Biochemist: This site on the penicillinase repressor mixes greasy helix surfaces with charged side chains, so a binder has to cover the former without stranding the latter away from water. The target is: MRKTQMVTDRELEIMKILWARGQASVRDVQEDLNRETGPVAYSTVQTLLNIMEEKKGLVRHVVEGRTFIYHPKKSSERTIRELTRKFVDRVFDGALDRVMVALLDSKPPTAEDLERLRAMIDEAQKQSTLPPAESAAETSEADA

Our starting minibinder has 63 residues: SEEEQEFQFFAIEQLMLKMEELEKEGASKEELQRAMLERAGELVDEMKDFLELLKKEEEEEAQ

The predicted pose of the binder on its target:
Amino acid sequence: MRKTQMVTDRELEIMKILWARGQASVRDVQEDLNRETGPVAYSTVQTLLNIMEEKKGLVRHVVEGRTFIYHPKKSSERTIRELTRKFVDRVFDGALDRVMVALLDSKPPTAEDLERLRAMIDEAQKQSTLPPAESAAETSEADA
Amino acid sequence: SEEEQEFQFFAIEQLMLKMEELEKEGASKEELQRAMLERAGELVDEMKDFLELLKKEEEEEAQ
């Protein structure tokens, strides 16, 4: 049974730093966060990285001399997919949501899947530029 | 295959980057939906072309 894990906005920023750098010490992460989001304590960054490794499985460290060097784990790609899907679900509905879920699936779509997705995208684009009678029926619930 | 999976990850990254860009620009919900649909369509077309290329390569290897 797969654990459900939530990644906070701060944790995502740390993951972006690790992906961009390839690897980073706690100090490296702190420096980048300070630049991008404002001052953050070293101990806060260290605690976040420890949680990300121990409880969420997003990162792994190696020891280089006396320093912990953190790397993103391969499984972080799955976590990014889950984050993107939740974001899409919050902003989108209907056909676009189904398209995004299919694209974000754990396996690549087949040629048949892509043909279906293309048709779904075409229909959704028609509804976004011109509301046909069918589209109006689907959106009447939102007005109520 | 690894190539298909790598293309899928590329597509996911492109969608994430587009979404972040539009949010920073202050796009409305309707603008975000329209732009993301357009971007998704482009990526679906690119995946279709990619799968056709892989199929062609497999047929050539079988000969």

Structural biologist: Every verdict on binding here, like every structure, comes from computation rather than measurement. Each mutant is made from, and compared with, the working design, meaning the best so far.

Biochemist: What does Asp45 to Val do, in the binder's second helix?

Structural biologist: It is predicted to be deleterious. Asp45 forms a salt bridge with target Arg118, which an uncharged valine cannot do. That may be the cost, but the mutant's placement is too uncertain to describe its contacts. Asp45 stays.

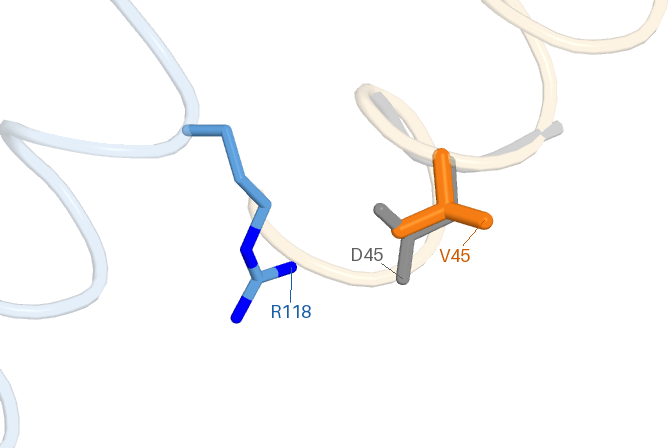
Asp45 to Val on the earlier pose beside target Arg118, with the old side chain gray, the new orange and the target blue. These views use one predicted model apiece and draw its polar contacts as dashes; the description keeps to bonds found in a majority of the models.

Biochemist: And Met36 to Phe, in the same helix?

Structural biologist: The prediction is strongly beneficial, and this becomes the working design. Methionine rests against target Phe92, whereas the ring also reaches Phe87, Val88 and Leu96, probably filling that hydrophobic patch more completely. The binder shifts too, its Glu6 gaining target Trp19 and Lys74 as its Leu15 leaves target Met100.

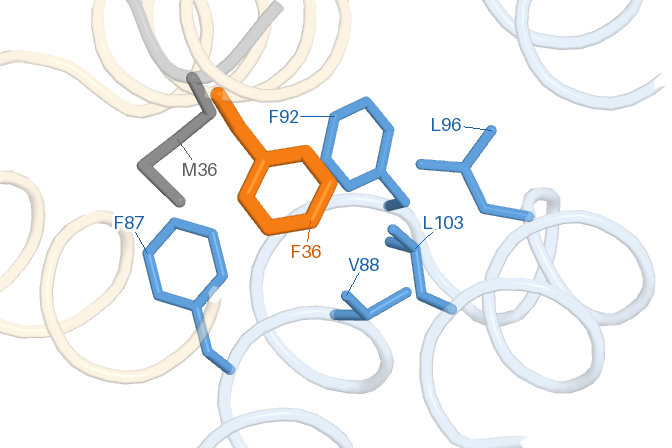
Met36 to Phe in the new pose, with target Phe87, Val88, Phe92, Leu96 and Leu103.

Biochemist: How about Phe10 to Ile, in the first helix?

Structural biologist: That swap is predicted to be deleterious. Phe10 lies against target Met15 and Leu58, while isoleucine finds no lasting partner. It is hydrophobic too, but seems to lack the reach, so the ring is retained.

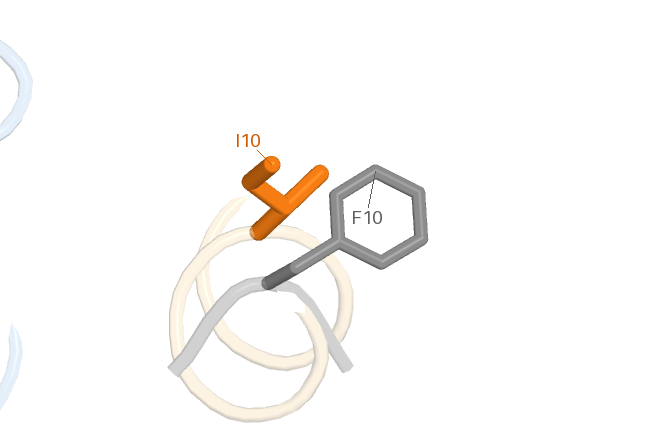
Phe10 to Ile, with the old binder overlaid on the new pose.

Biochemist: One turn along, what about Glu13 to Gly?

Structural biologist: Strongly deleterious, by prediction. The glutamate hydrogen bonds to target Ser75 and leans on Thr4 and Ile80. Glycine only grazes target Trp19 and Ile80, and the binder moves. Its flexibility may also loosen the helix.

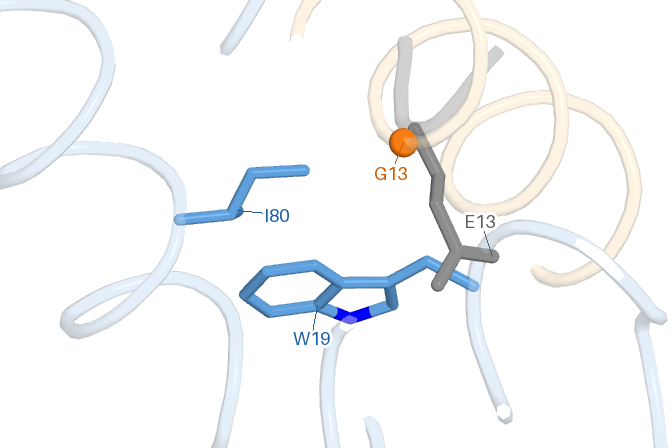
Glu13 to Gly in the new pose, with target Trp19 and Ile80.

Biochemist: What happens with Glu21 to Phe, further down that helix?

Structural biologist: It is predicted to be neutral, so Glu21 remains. Either side chain touches target Met6, and binder Leu17 loses its own contact with that methionine. The ring finds no additional partner.

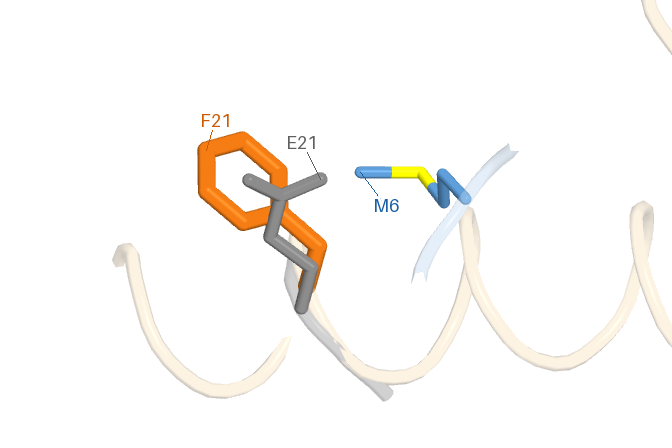
Glu21 to Phe beside target Met6.

Biochemist: And binder Glu13 to Ser?

Structural biologist: This mutant is computed to be deleterious. Serine settles against target Trp19, giving up Thr4, Ile80 and the bond to Ser75. Its hydroxyl can form hydrogen bonds, but presumably sits too near the backbone to make this one.

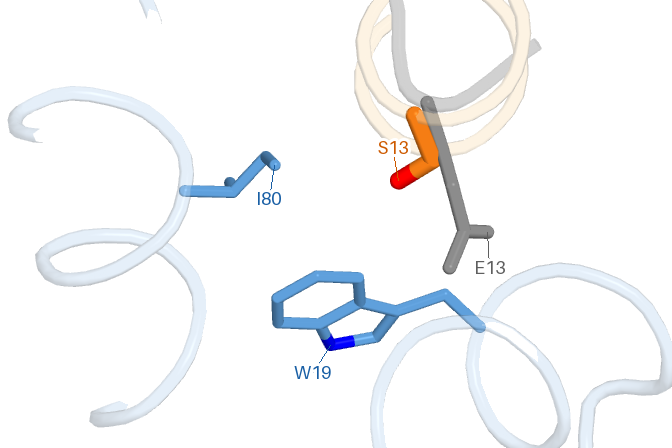
Glu13 to Ser in the new pose, with target Trp19 and Ile80.

Biochemist: In the second helix, how does Met47 to Ala fare?

Structural biologist: A deleterious effect is predicted. Methionine spans target Pro109 and Leu114, while alanine keeps only Leu114. Binder Phe50 and Leu53 also come away from target Ala20, so the cost may be spread along the helix. Met47 is kept.

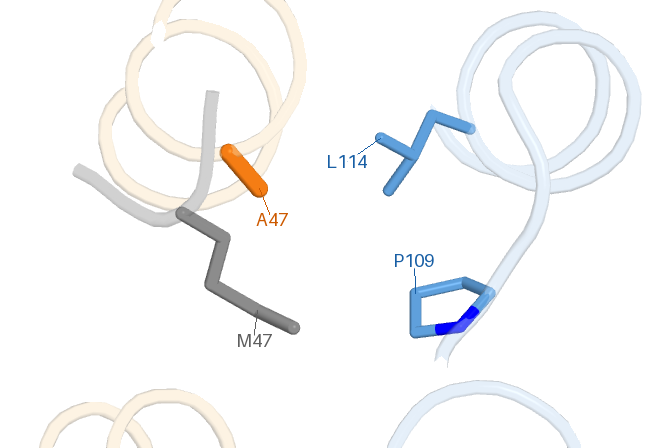
Met47 to Ala with target Pro109 and Leu114.

Biochemist: What of Phe9 to Arg, in the first helix?

Structural biologist: It is expected to be deleterious. The ring nestles among target Glu77, Ile80, Arg81 and Leu104. Arginine keeps only Glu77, and their salt bridge apparently cannot repay the lost nonpolar packing.

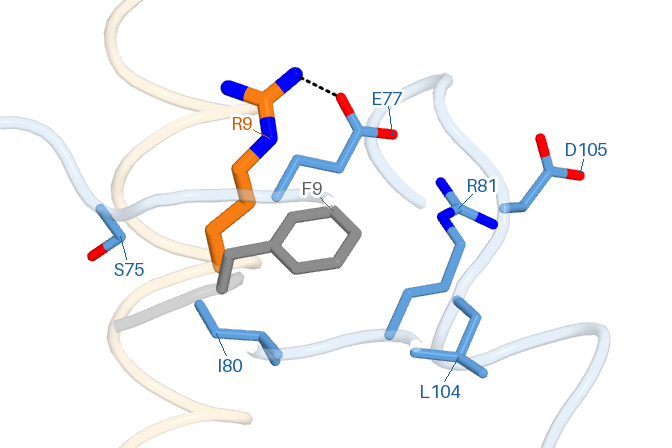
Phe9 to Arg with target Glu77, Ile80, Arg81 and Leu104.

Biochemist: And Glu46 to Asn, in the second?

Structural biologist: That is predicted to be beneficial, and it joins the working design. Glu46 forms a salt bridge with target Lys16 and touches Leu12, but sits near the target's own Glu13. Asparagine holds Lys16 through a hydrogen bond, plausibly relieving the repulsion between the acids. Binder Leu43 and Glu57 also pick up target Leu103 and Arg21, respectively.

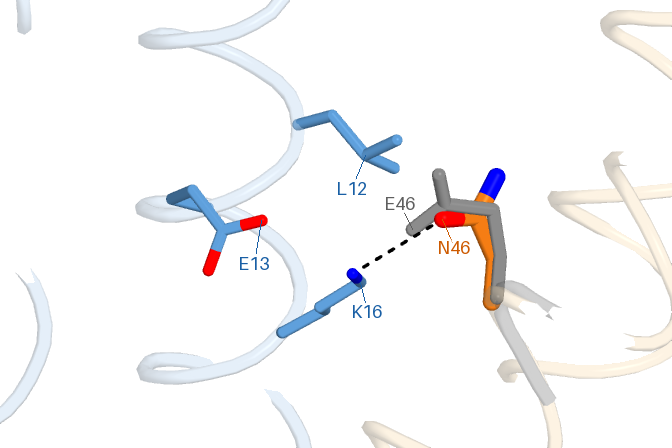
Glu46 to Asn with target Leu12, Glu13 and Lys16.

Biochemist: What does binder Phe10 to Tyr give?

Structural biologist: A strongly deleterious prediction. Phe10 now contacts target Met15, Trp19 and Leu58. Tyrosine loses Leu58, and binder Phe7 slips off target Leu12. The added hydroxyl may be hard to accommodate in such nonpolar surroundings.

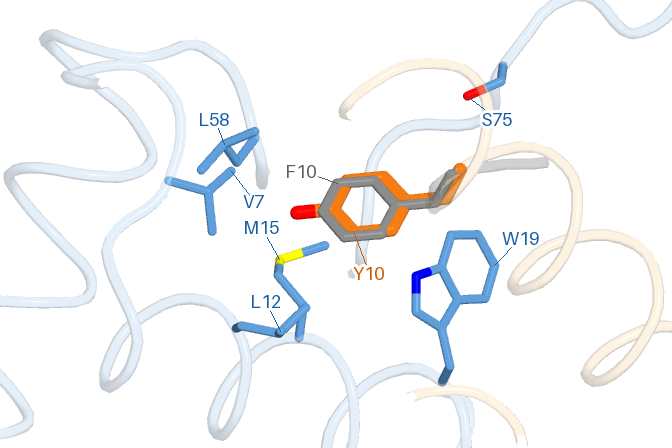
Phe10 to Tyr with target Leu12, Met15, Trp19 and Leu58.

Biochemist: How about binder Glu13 to Ala?

Structural biologist: This too is predicted to be strongly deleterious. Alanine meets target Trp19 instead of Thr4, Ser75 and Ile80, and the binder repositions. Since alanine favors helices, flexibility alone is unlikely to explain the glycine result. The missing glutamate contacts fit both.

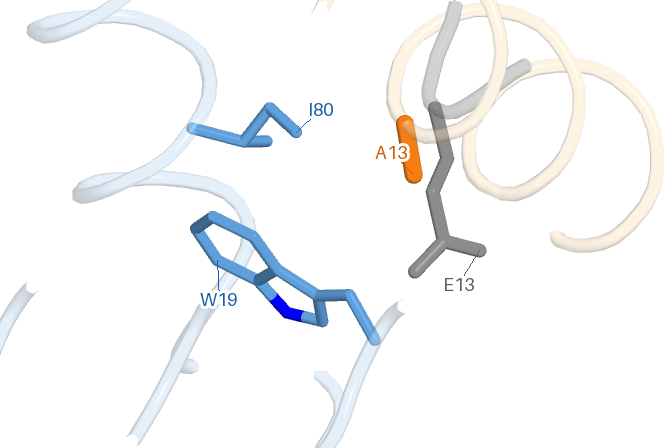
Glu13 to Ala in the new pose, with target Trp19 and Ile80.

Biochemist: And Glu13 to Ser again, now that the binder carries Asn46?

Structural biologist: Here the modelled effect is strongly deleterious. Serine retains target Ile80 but loses Thr4 and Ser75, while binder Glu6 loses its bonds to target Trp19 and Lys74. Again a short side chain seems unable to stand in, so Glu13 stays.

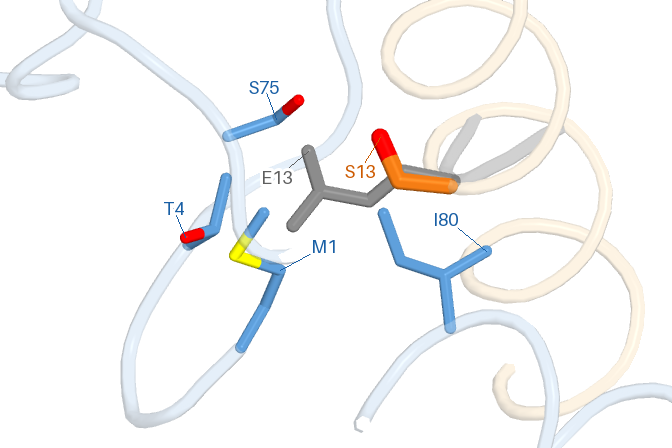
Glu13 to Ser with target Met1, Thr4, Ser75 and Ile80.

Biochemist: Near the binder's amino terminus, what about Glu3 to Lys?

Structural biologist: The swap is predicted to be beneficial and is carried forward. Glutamate only brushes target Trp19, whereas lysine hydrogen bonds to the backbone of target Ala20. A long side chain ending in a donor likely suits that carbonyl, though contacts also change elsewhere, with binder Val44 gaining target Arg118.

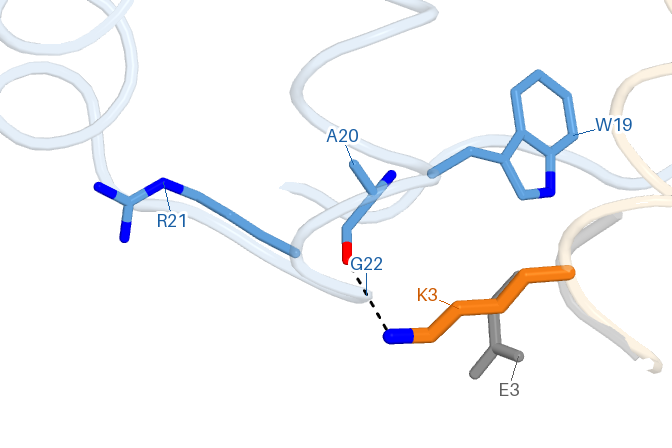
Glu3 to Lys with target Trp19, Ala20, Arg21 and Gly22.

Biochemist: A turn further in, what does Phe7 to Asn do?

Structural biologist: It comes out strongly deleterious in the prediction. Phe7 covers target Leu12, Lys16 and Trp19, and the small polar amide holds on to nothing. The binder shifts, losing the bonds from its Lys3 to target Ala20 and its Glu6 to target Trp19, which suggests the ring steadies this end of the helix.

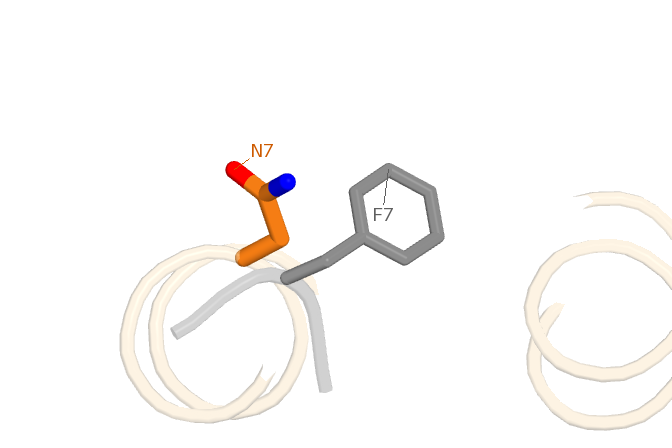
Phe7 to Asn, with the old binder overlaid on the new pose.

Biochemist: And binder Phe9 to Gln?

Structural biologist: That is predicted to be deleterious. Glutamine still touches target Glu77, but not Ile80, Arg81 or Leu104. Even uncharged, a polar side chain seems a poor substitute for the broad ring.

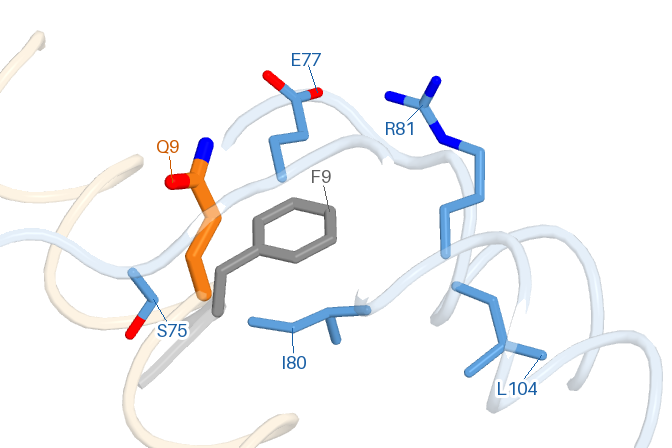
Phe9 to Gln with target Glu77, Ile80, Arg81 and Leu104.

Biochemist: What about Phe9 to Glu?

Structural biologist: The computed effect is again deleterious. Glutamate trades the ring's packing for a salt bridge with target Arg81. Positive, neutral and negative replacements all lose target Ile80 and Leu104, pointing to hydrophobic contact as what matters. Phe9 stays.

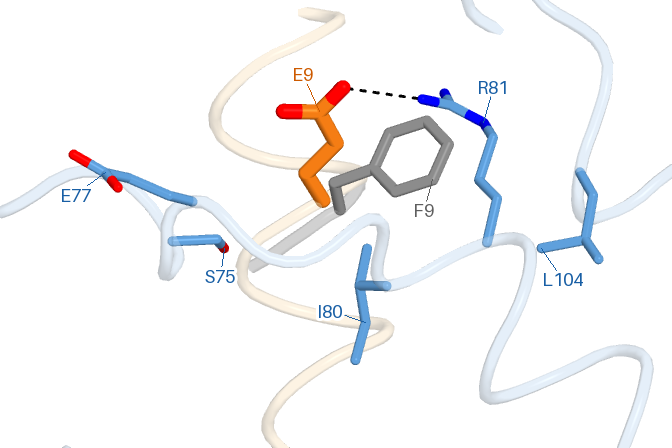
Phe9 to Glu with target Glu77, Ile80, Arg81 and Leu104.

Biochemist: How does Glu23 to Gln fare, late in the first helix?

Structural biologist: It is predicted to be neutral, leaving the working design unchanged. Both side chains lie against target Phe87, and the salt bridge with target Arg90 becomes a hydrogen bond, which appears to serve about as well.

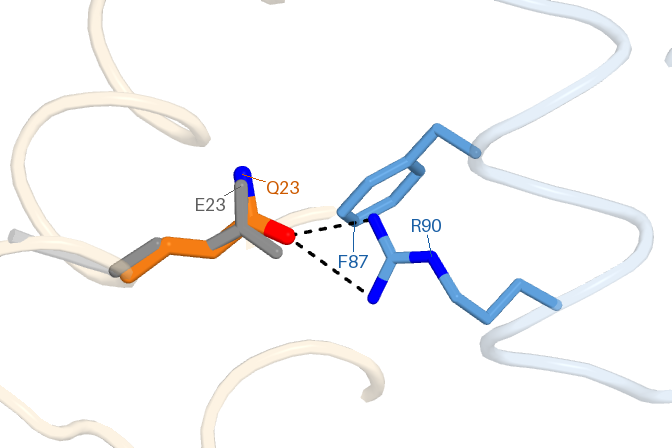
Glu23 to Gln with target Phe87 and Arg90.

Biochemist: Which design ranks highest overall?

Structural biologist: The one combining Met36 to Phe, Glu46 to Asn and Glu3 to Lys. It is predicted to bind far better than the start, with a confidently modelled interface. Its sequence is: SEKEQEFQFFAIEQLMLKMEELEKEGASKEELQRAFLERAGELVDNMKDFLELLKKEEEEEAQ

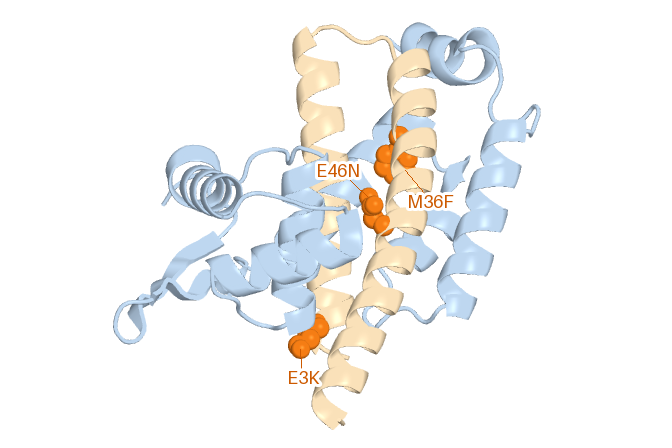
The final complex, with the target pale blue, the binder pale orange and the side chains that differ from the start as orange spheres.

Biochemist: So what does this target want from a binder?

Structural biologist: The predictions favor phenylalanine at binder positions 7 and 10, around target Trp19; at 9, against target Ile80 and Leu104; and at 36, in the patch around target Phe87 and Phe92. Binder Met47 is also preferred to alanine beside target Leu114.

Among polar groups, they favor a glutamate at binder position 13 reaching target Ser75, a lysine at 3 for the backbone of target Ala20, a neutral amide at 46 for target Lys16 and, with less structural certainty, an aspartate at 45 for target Arg118. Binder positions 21 and 23 tolerate the swaps considered, without predicted gain.

They argue against shortening binder Glu13, placing an acid beside the target's Glu13, or trading the rings at binder positions 7 and 9 for polar groups, even where a salt bridge results. At binder position 10, neither isoleucine nor tyrosine is expected to match phenylalanine.